# Substitutions in a minibinder against ribonuclease VapC

The surface that the binder covered on the bacterial ribonuclease VapC was mostly helical, mixing aromatic and aliphatic side chains with arginines and glutamates. The 66-residue binder met it mainly through its first two helices.

Target sequence: MILVDSSGWIEYLVNGPHARRFARYLEGREPLLISAIEVYEVYKVIRRDLSEERAVEAVSALRRATIAPVDESLALEAADVSLAHGLAMADSLVYATARQHRAKLVTADADFEGLPEAIVVR

Starting binder: MPIIFELLLILAESKNPKTREFVVSRLKERAEEAERRGNHEDAAAYRDAAEDAQAAYRREEERERQ

Here is the predicted structure of the unmutated complex.
């Protein structure tokens, strides 16, 4: 199971410098885990660049993957992660989501460098 | 239909021309990958989608010029 964070999704959705690298992960055989943070980002980018109707369609398609909500257990773990590693709130929520589901985090963000089960795409 | 294939079809109409270019090229690459694996049904589906995405790209290019 893999979780591509917001940085990886944005690269894919707007054809950033690493779009093809993230395409290999997103289009691969590993089951996708998607956090509520990524649902937010995918919806916002598509609503901006296309329309509300297309953004709703995209989020509906994402529901075929595992969607992870933000609950109290996740919030507490993310707070601990944020304090331990100096991660911003959204990054800590995403990393904690990956840990709770035993998923590998795939990211373009160097802030995750050296963290367990994090793959930083260059 | 795979999640990511559906997303590519949605993105073919993006206001971002870099995204539209990526969609066309990625669908063509997926068609070639499927053909190399001998999956002719997937290859045909990706080719048809790439043709539709190319047509959408040309329409958006025309609209933006005018």
């Amino acid at each position: 199971m893999i979780l591509v964070d917001s940085s990886g999704w944005i690269e894919y959705l707007v054809n950033g410098p690493h779009a093809r690298r993230f395409a290999r992960y997103l289009e691969g055989r590993e089951p996708l885990l998607i956090s509520a943070i990524e649902v937010y980002e995918v919806y916002k980018v598509i609503r901006r660049d296309l329309s509300e109707e297309r953004a709703v369609e995209a989020v509906s398609a994402l529901r075929r993957a595992t969607i992870a909500p933000v609950d109290e257990s996740l919030a507490l773990e993310a707070a601990d992660v944020s304090l331990a590693h100096g991660l911003a709130m959204a990054d800590s929520l995403v990393y904690a989501t990956a840990r709770q589901h035993r998923a590998k985090l795939v990211t373009a963000d160097a802030d995750f460098e050296g963290l367990p089960e994090a793959i930083v795409v260059r | 239909m795979p999640i990511i294939f559906e997303l590519l079809l949605i993105l073919a109409e993006s206001k971002n021309p870099k995204t539209r270019e990526f969609v066309v090229s990625r669908l063509k690459e997926r068609a070639e990958e499927a053909e190399r694996r001998g999956n002719h049904e997937d290859a045909a589906a990706y080719r048809d989608a790439a043709e539709d995405a190319q047509a959408a790209y040309r329409r958006e290019e025309e609209r933006e010029r005018q």

All structures and outcomes here were computed, and no affinity was measured. Each step was compared with the baseline, the best design up to that point. Substitutions always refer to the binder.

## 1. L7I+F22W

The short version for L7I+F22W: likely better binding. In helix 2, W22 kept the phenylalanine's contacts with target Y12, N15, A19 and R20, reached A23, and hydrogen-bonded to the Y12 backbone. The larger ring and its NH donor plausibly helped, though neither substitution was tested alone. In helix 1, I7 retained target A58 but lost W9, while binder S25 lost its hydrogen bond to target R20. The pair became the baseline.

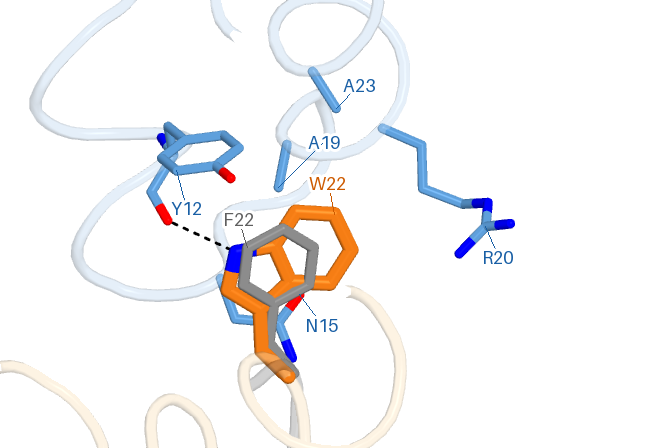
F22W, with the old side chain in gray, the new one in orange, and target Y12, N15, A19, R20 and A23 in blue. Each close-up shows one of several predicted models, with close polar atoms joined by dashes; the text follows the consensus of the predictions, so the two can differ.

## 2. I7F+E13G

The model suggested that I7F+E13G left affinity far lower than before. Where I7 had met only target A58, F7 also reached W9, L13, V42, I46, A61 and L62. G13 gave up a faint contact with target R54, and binder K18 lost a backbone hydrogen bond to target N15. The ring may have crowded the site, or glycine may have loosened helix 1. The baseline stood.

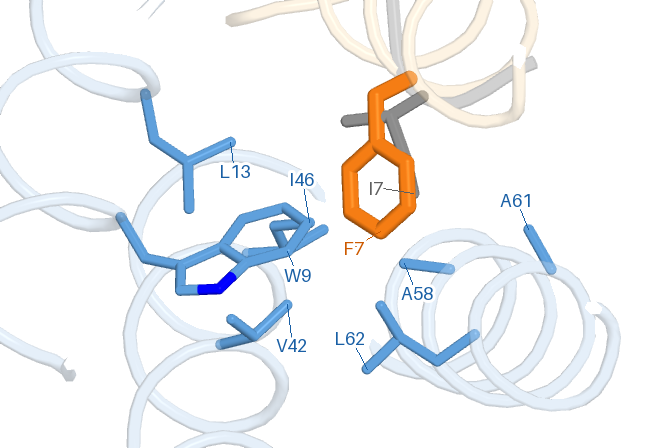
I7F among target W9, L13, V42, I46, A58, A61 and L62.

## 3. R30L+A50L

Against the baseline, R30L+A50L raised predicted affinity. Binder R30, in helix 2, had made a salt bridge with target E27 and a hydrogen bond to its backbone; leucine kept only the packing. Binder position 50, in helix 3, had no lasting target contact before or after. The contacts did not explain the gain, although leucine might have steadied the helical bundle. Both substitutions were carried forward.

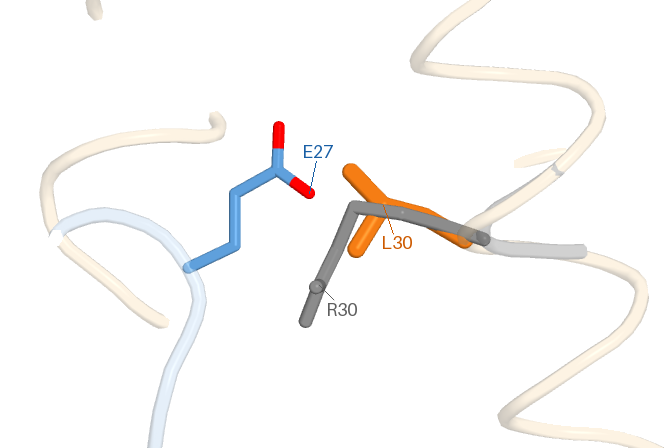
R30L beside target E27.

## 4. K18R+A56R

For K18R+A56R, predicted binding went up. R18, in helix 2, preserved both of the lysine's hydrogen bonds with target N15 and also lay against that residue, perhaps helped by its broad guanidinium group. R56, like the alanine before it, made no persistent target contact. Binder E13 settled against target R54, while binder L11, S14 and K15 lost contacts with target I46, L50 and D49, respectively. The pair entered the baseline, with the credit unresolved.

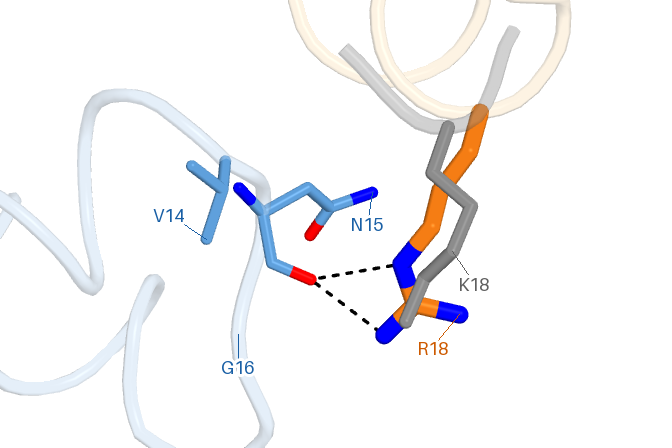
K18R beside target V14, N15 and G16.

## 5. P2T+L8F

The takeaway for P2T+L8F was that modelled binding deteriorated sharply. Locally, little changed: position 2, just before helix 1, still grazed target R64, and F8 rested against target Y12 as leucine had. Elsewhere, binder E6 lost packing with target R64, W22 lost target A23, and R18 lost a backbone hydrogen bond to target N15. The bulkier ring or the loss of proline may have nudged the helices. Neither was kept.

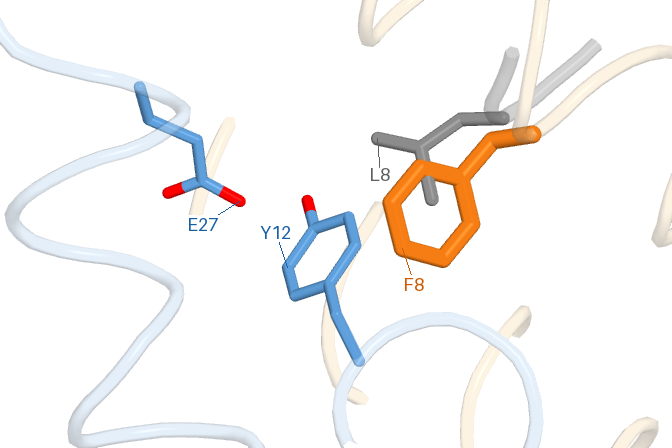
L8F with target Y12 and E27.

## 6. I3G+I4L

I3G+I4L likely meant worse binding. Binder I3 had covered target A61, L62, R64 and A65, whereas glycine only brushed A61 and R64. L4 kept the isoleucine's partners, target W9, Y12, L26 and E27. Binder M1 moved from target R64 toward W9, L26 and L32, and binder E6 lost packing with target A61 and R64. Removing the side chain at position 3 seemed the likelier cause. The baseline was retained.

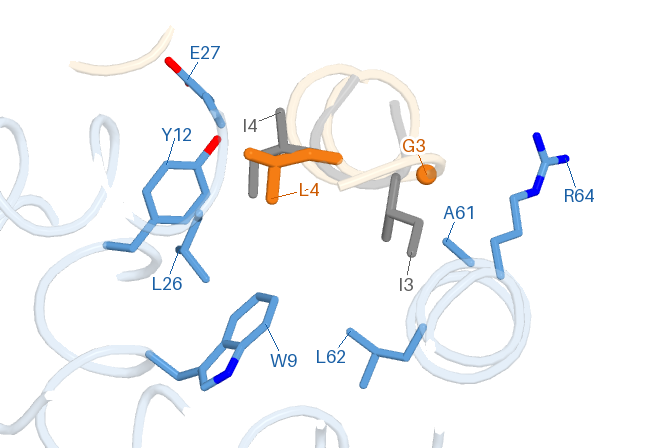
I3G+I4L with target W9, Y12, L26, E27, A61, L62 and R64.

## 7. R26D+L30I

According to the model, R26D+L30I left affinity much lower. Binder R26 sat between opposite charges, forming a salt bridge with target E27 while close to target R20. Aspartate reversed this, pairing with R20 but putting its negative charge near E27. I30 also largely withdrew from E27. Weaker engagement of that glutamate may have mattered, as may the poorer helix-forming tendency of both new residues. The pair was dropped.

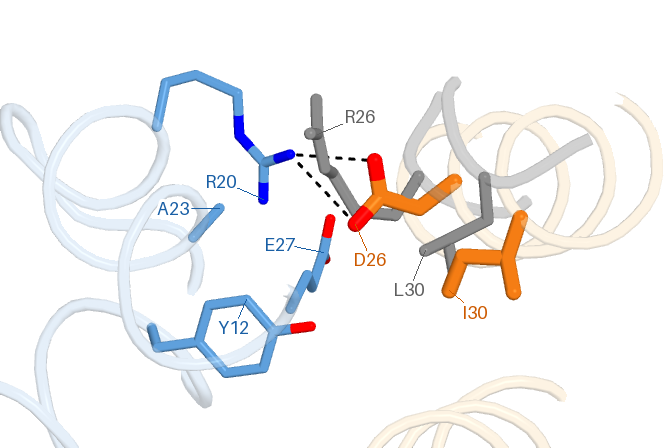
R26D+L30I with target Y12, R20, A23 and E27.

## 8. M1Y+L30F

M1Y+L30F kept predicted affinity at about the baseline level. Y1 made the same hydrogen bond to target R64 through its backbone, which needs no particular side chain. F30 leaned on target E27 as leucine had. Both positions seemed to tolerate a ring, but the baseline stayed unchanged.

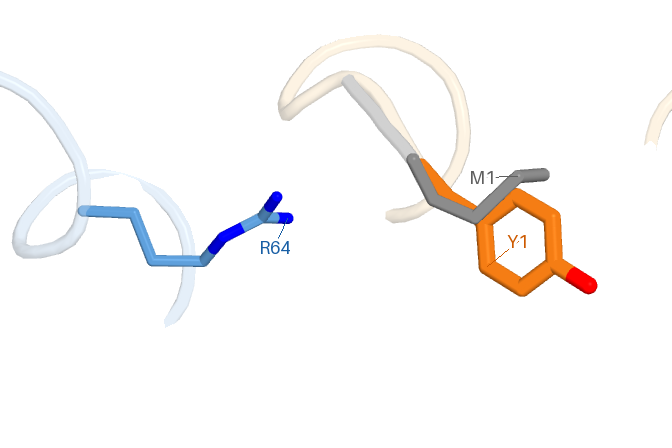
M1Y beside target R64.

## 9. S25Y+R26Y

With S25Y+R26Y, predicted binding went down steeply. The binder could no longer be placed reliably, so its new contacts were unknown. In the baseline, S25 hydrogen-bonded to target R20 and R26 paired with target E27. Adjacent tyrosines removed that charge pair and may have been too bulky for this polar patch. They were not kept.

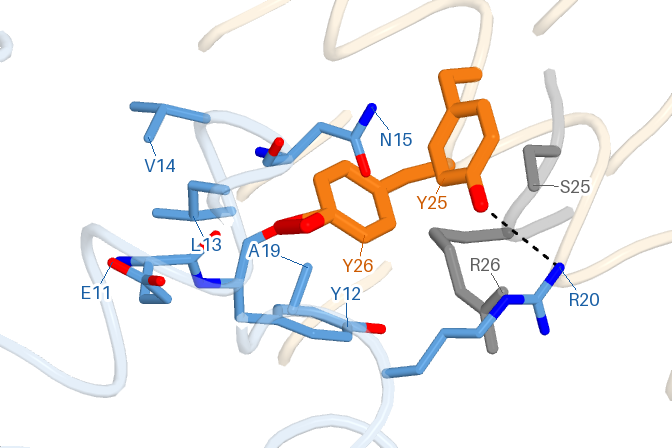
S25Y+R26Y with target residues including Y12, N15, A19 and R20.

## 10. I3T+I7P

Under I3T+I7P, computed binding deteriorated severely, and no dependable binding geometry emerged. Threonine offered less hydrophobic surface to the patch around target L62. Proline, replacing the isoleucine against target A58, lacks a backbone NH and probably disrupted helix 1. The baseline held.

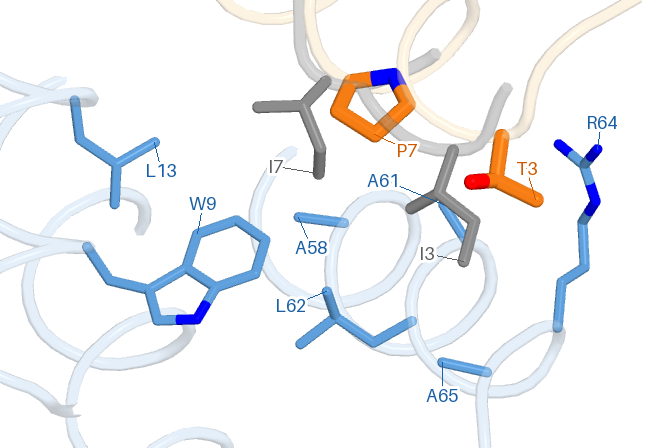
I3T+I7P laid onto the earlier design's pose, with target W9, L13, A58, A61, L62, R64 and A65.

## 11. I3S+R18Y

In short, I3S+R18Y likely gave far worse binding. The binder shifted: S3 met target L32 instead of the patch around L62, I7 traded target A58 for W9, and Y18 kept none of the arginine's contacts with target N15. Losing a hydrophobic anchor and a polar one together could explain the slide. The variant was set aside.

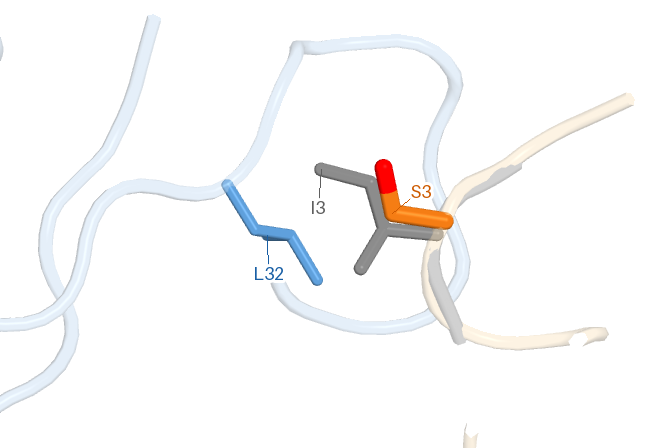
I3S beside target L32, with the old binder laid onto the new pose.

## 12. I3W+E13P

The model put affinity for I3W+E13P lower than before. W3 kept all of the isoleucine's partners and added target L32, but binder M1 lost its hydrogen bond to target R64 and E6 its packing there. P13 touched target L50 where glutamate had lain against R54. Proline may have distorted the end of helix 1, so tryptophan could not be judged separately. Neither was adopted.

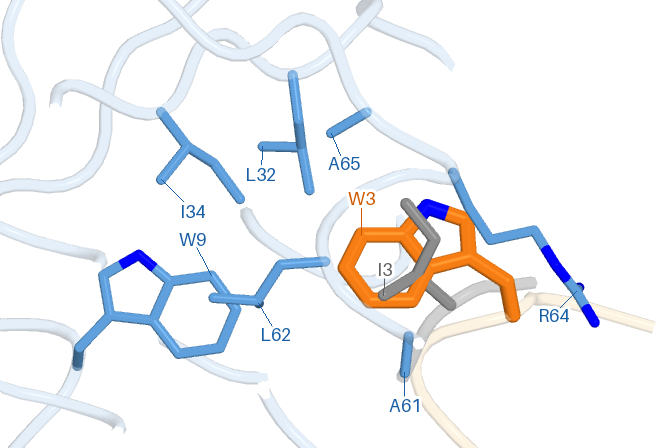
I3W with target W9, L32, I34, A61, L62, R64 and A65.

## 13. I7F+R26M

Relative to the baseline, I7F+R26M greatly lowered predicted affinity, leaving the binder's placement uncertain. Methionine could not replace the arginine's salt bridge with target E27. F7 had now appeared with different partners in two poor variants, which strengthened the suspicion that a ring fitted badly opposite target A58. The baseline remained.

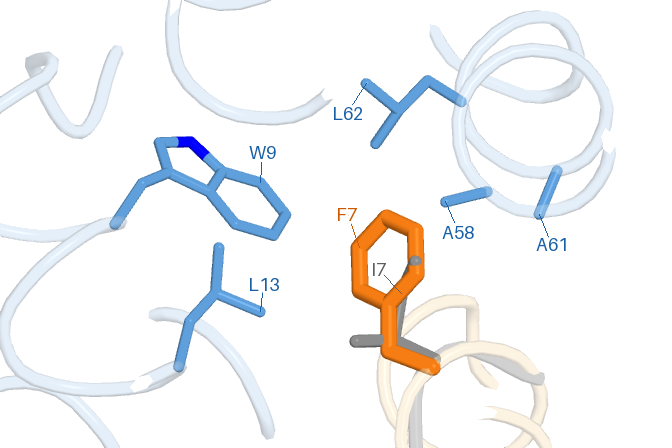
I7F laid onto the earlier design's pose, with target W9, L13, A58, A61 and L62.

## 14. I7Y+R18Y

Expected binding fell a long way with I7Y+R18Y, and the model found no trustworthy arrangement of the complex. Y7 brought a ring and a hydroxyl to the hydrophobic site at target A58, while Y18 replaced the arginine that had engaged target N15. Either could have been responsible, and both were discarded.

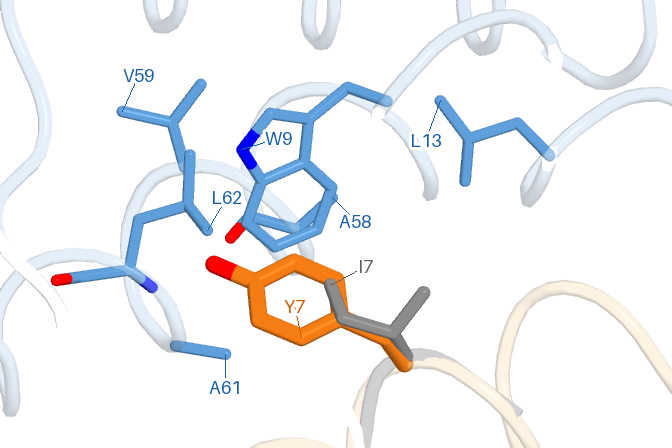
I7Y laid onto the earlier design's pose, with target W9, L13, A58, V59, A61 and L62.

## 15. I4M+L8K

For I4M+L8K, modelled binding deteriorated heavily, with no reliable complex to inspect. Binder I4 and L8, one turn apart, had both pressed against target Y12, with I4 also reaching W9, L26 and E27. Methionine added flexibility and lysine a charge, which plausibly spoiled this largely nonpolar contact. The baseline was kept.

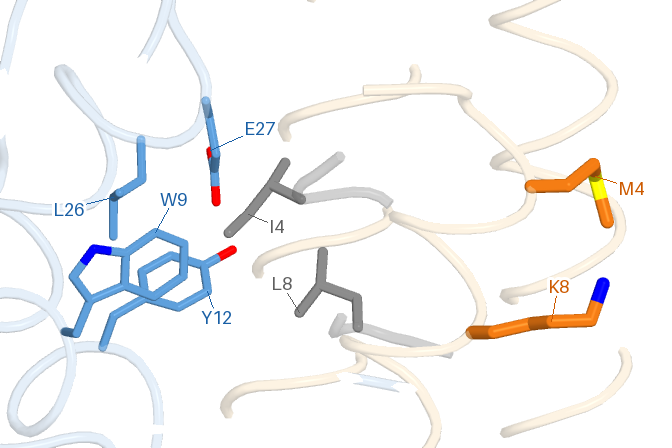
I4M+L8K laid onto the earlier design's pose, with target W9, Y12, L26 and E27.

## 16. W22N+R26F

The verdict on W22N+R26F was likely much worse binding, and the binder's position could not be established. Asparagine was presumably too small to span target Y12, N15, A19, R20 and A23 as tryptophan had, and phenylalanine had no charge to offer target E27. Neither was carried forward.

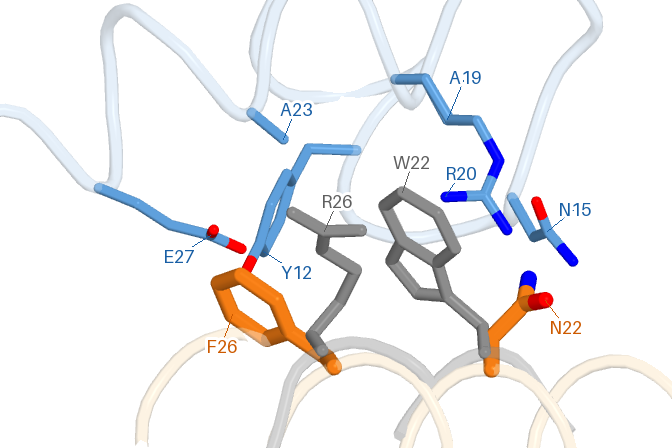
W22N+R26F laid onto the earlier design's pose, with target Y12, N15, A19, R20, A23 and E27.

## The final design

The best design was the baseline from step 4, carrying L7I+K18R+W22's substitution F22W together with R30L+A50L+A56R. Its predicted binding was far better than that of the starting binder, and its interface was modelled with confidence.

Final binder: MPIIFEILLILAESKNPRTREWVVSRLKELAEEAERRGNHEDAAAYRDALEDAQARYRREEERERQ

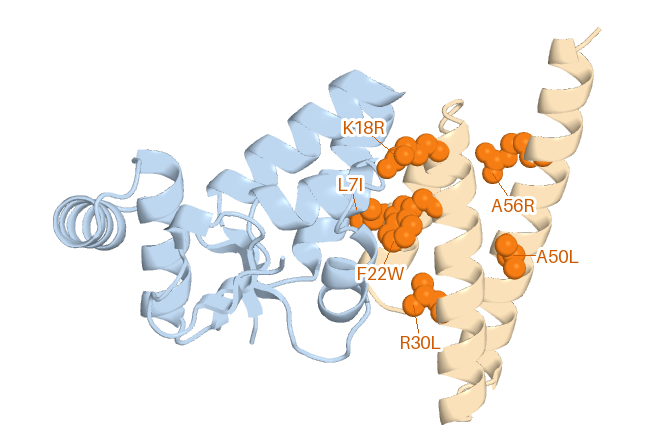
The whole final complex, with the target in pale blue, the binder in pale orange and side chains that differ from the start as orange spheres.

## What the target wants from a binder

The predictions favored an aliphatic face on helix 1: binder I3 against target A61, L62, R64 and A65, I4 and L8 around target Y12, and I7 opposite target A58. Binder E6 added a salt bridge to target R64. Binder I10 and L11 completed the face, though these three were never varied.

On helix 2, the predictions favored arginine at 18 for target N15, tryptophan at 22 for the surface from target Y12 to A23, serine at 25 for target R20, and arginine at 26 for target E27. Leucine suited position 30, and phenylalanine appeared tolerable there.

They disfavored small or polar residues at binder position 3, rings at 7, phenylalanine or lysine at 8, tyrosine at 18, loss of the positive charge at 26, and glycine or proline in helix 1. Because substitutions came in pairs, each preference remained an inference, firmest where it recurred with different partners, as at positions 3, 7 and 26.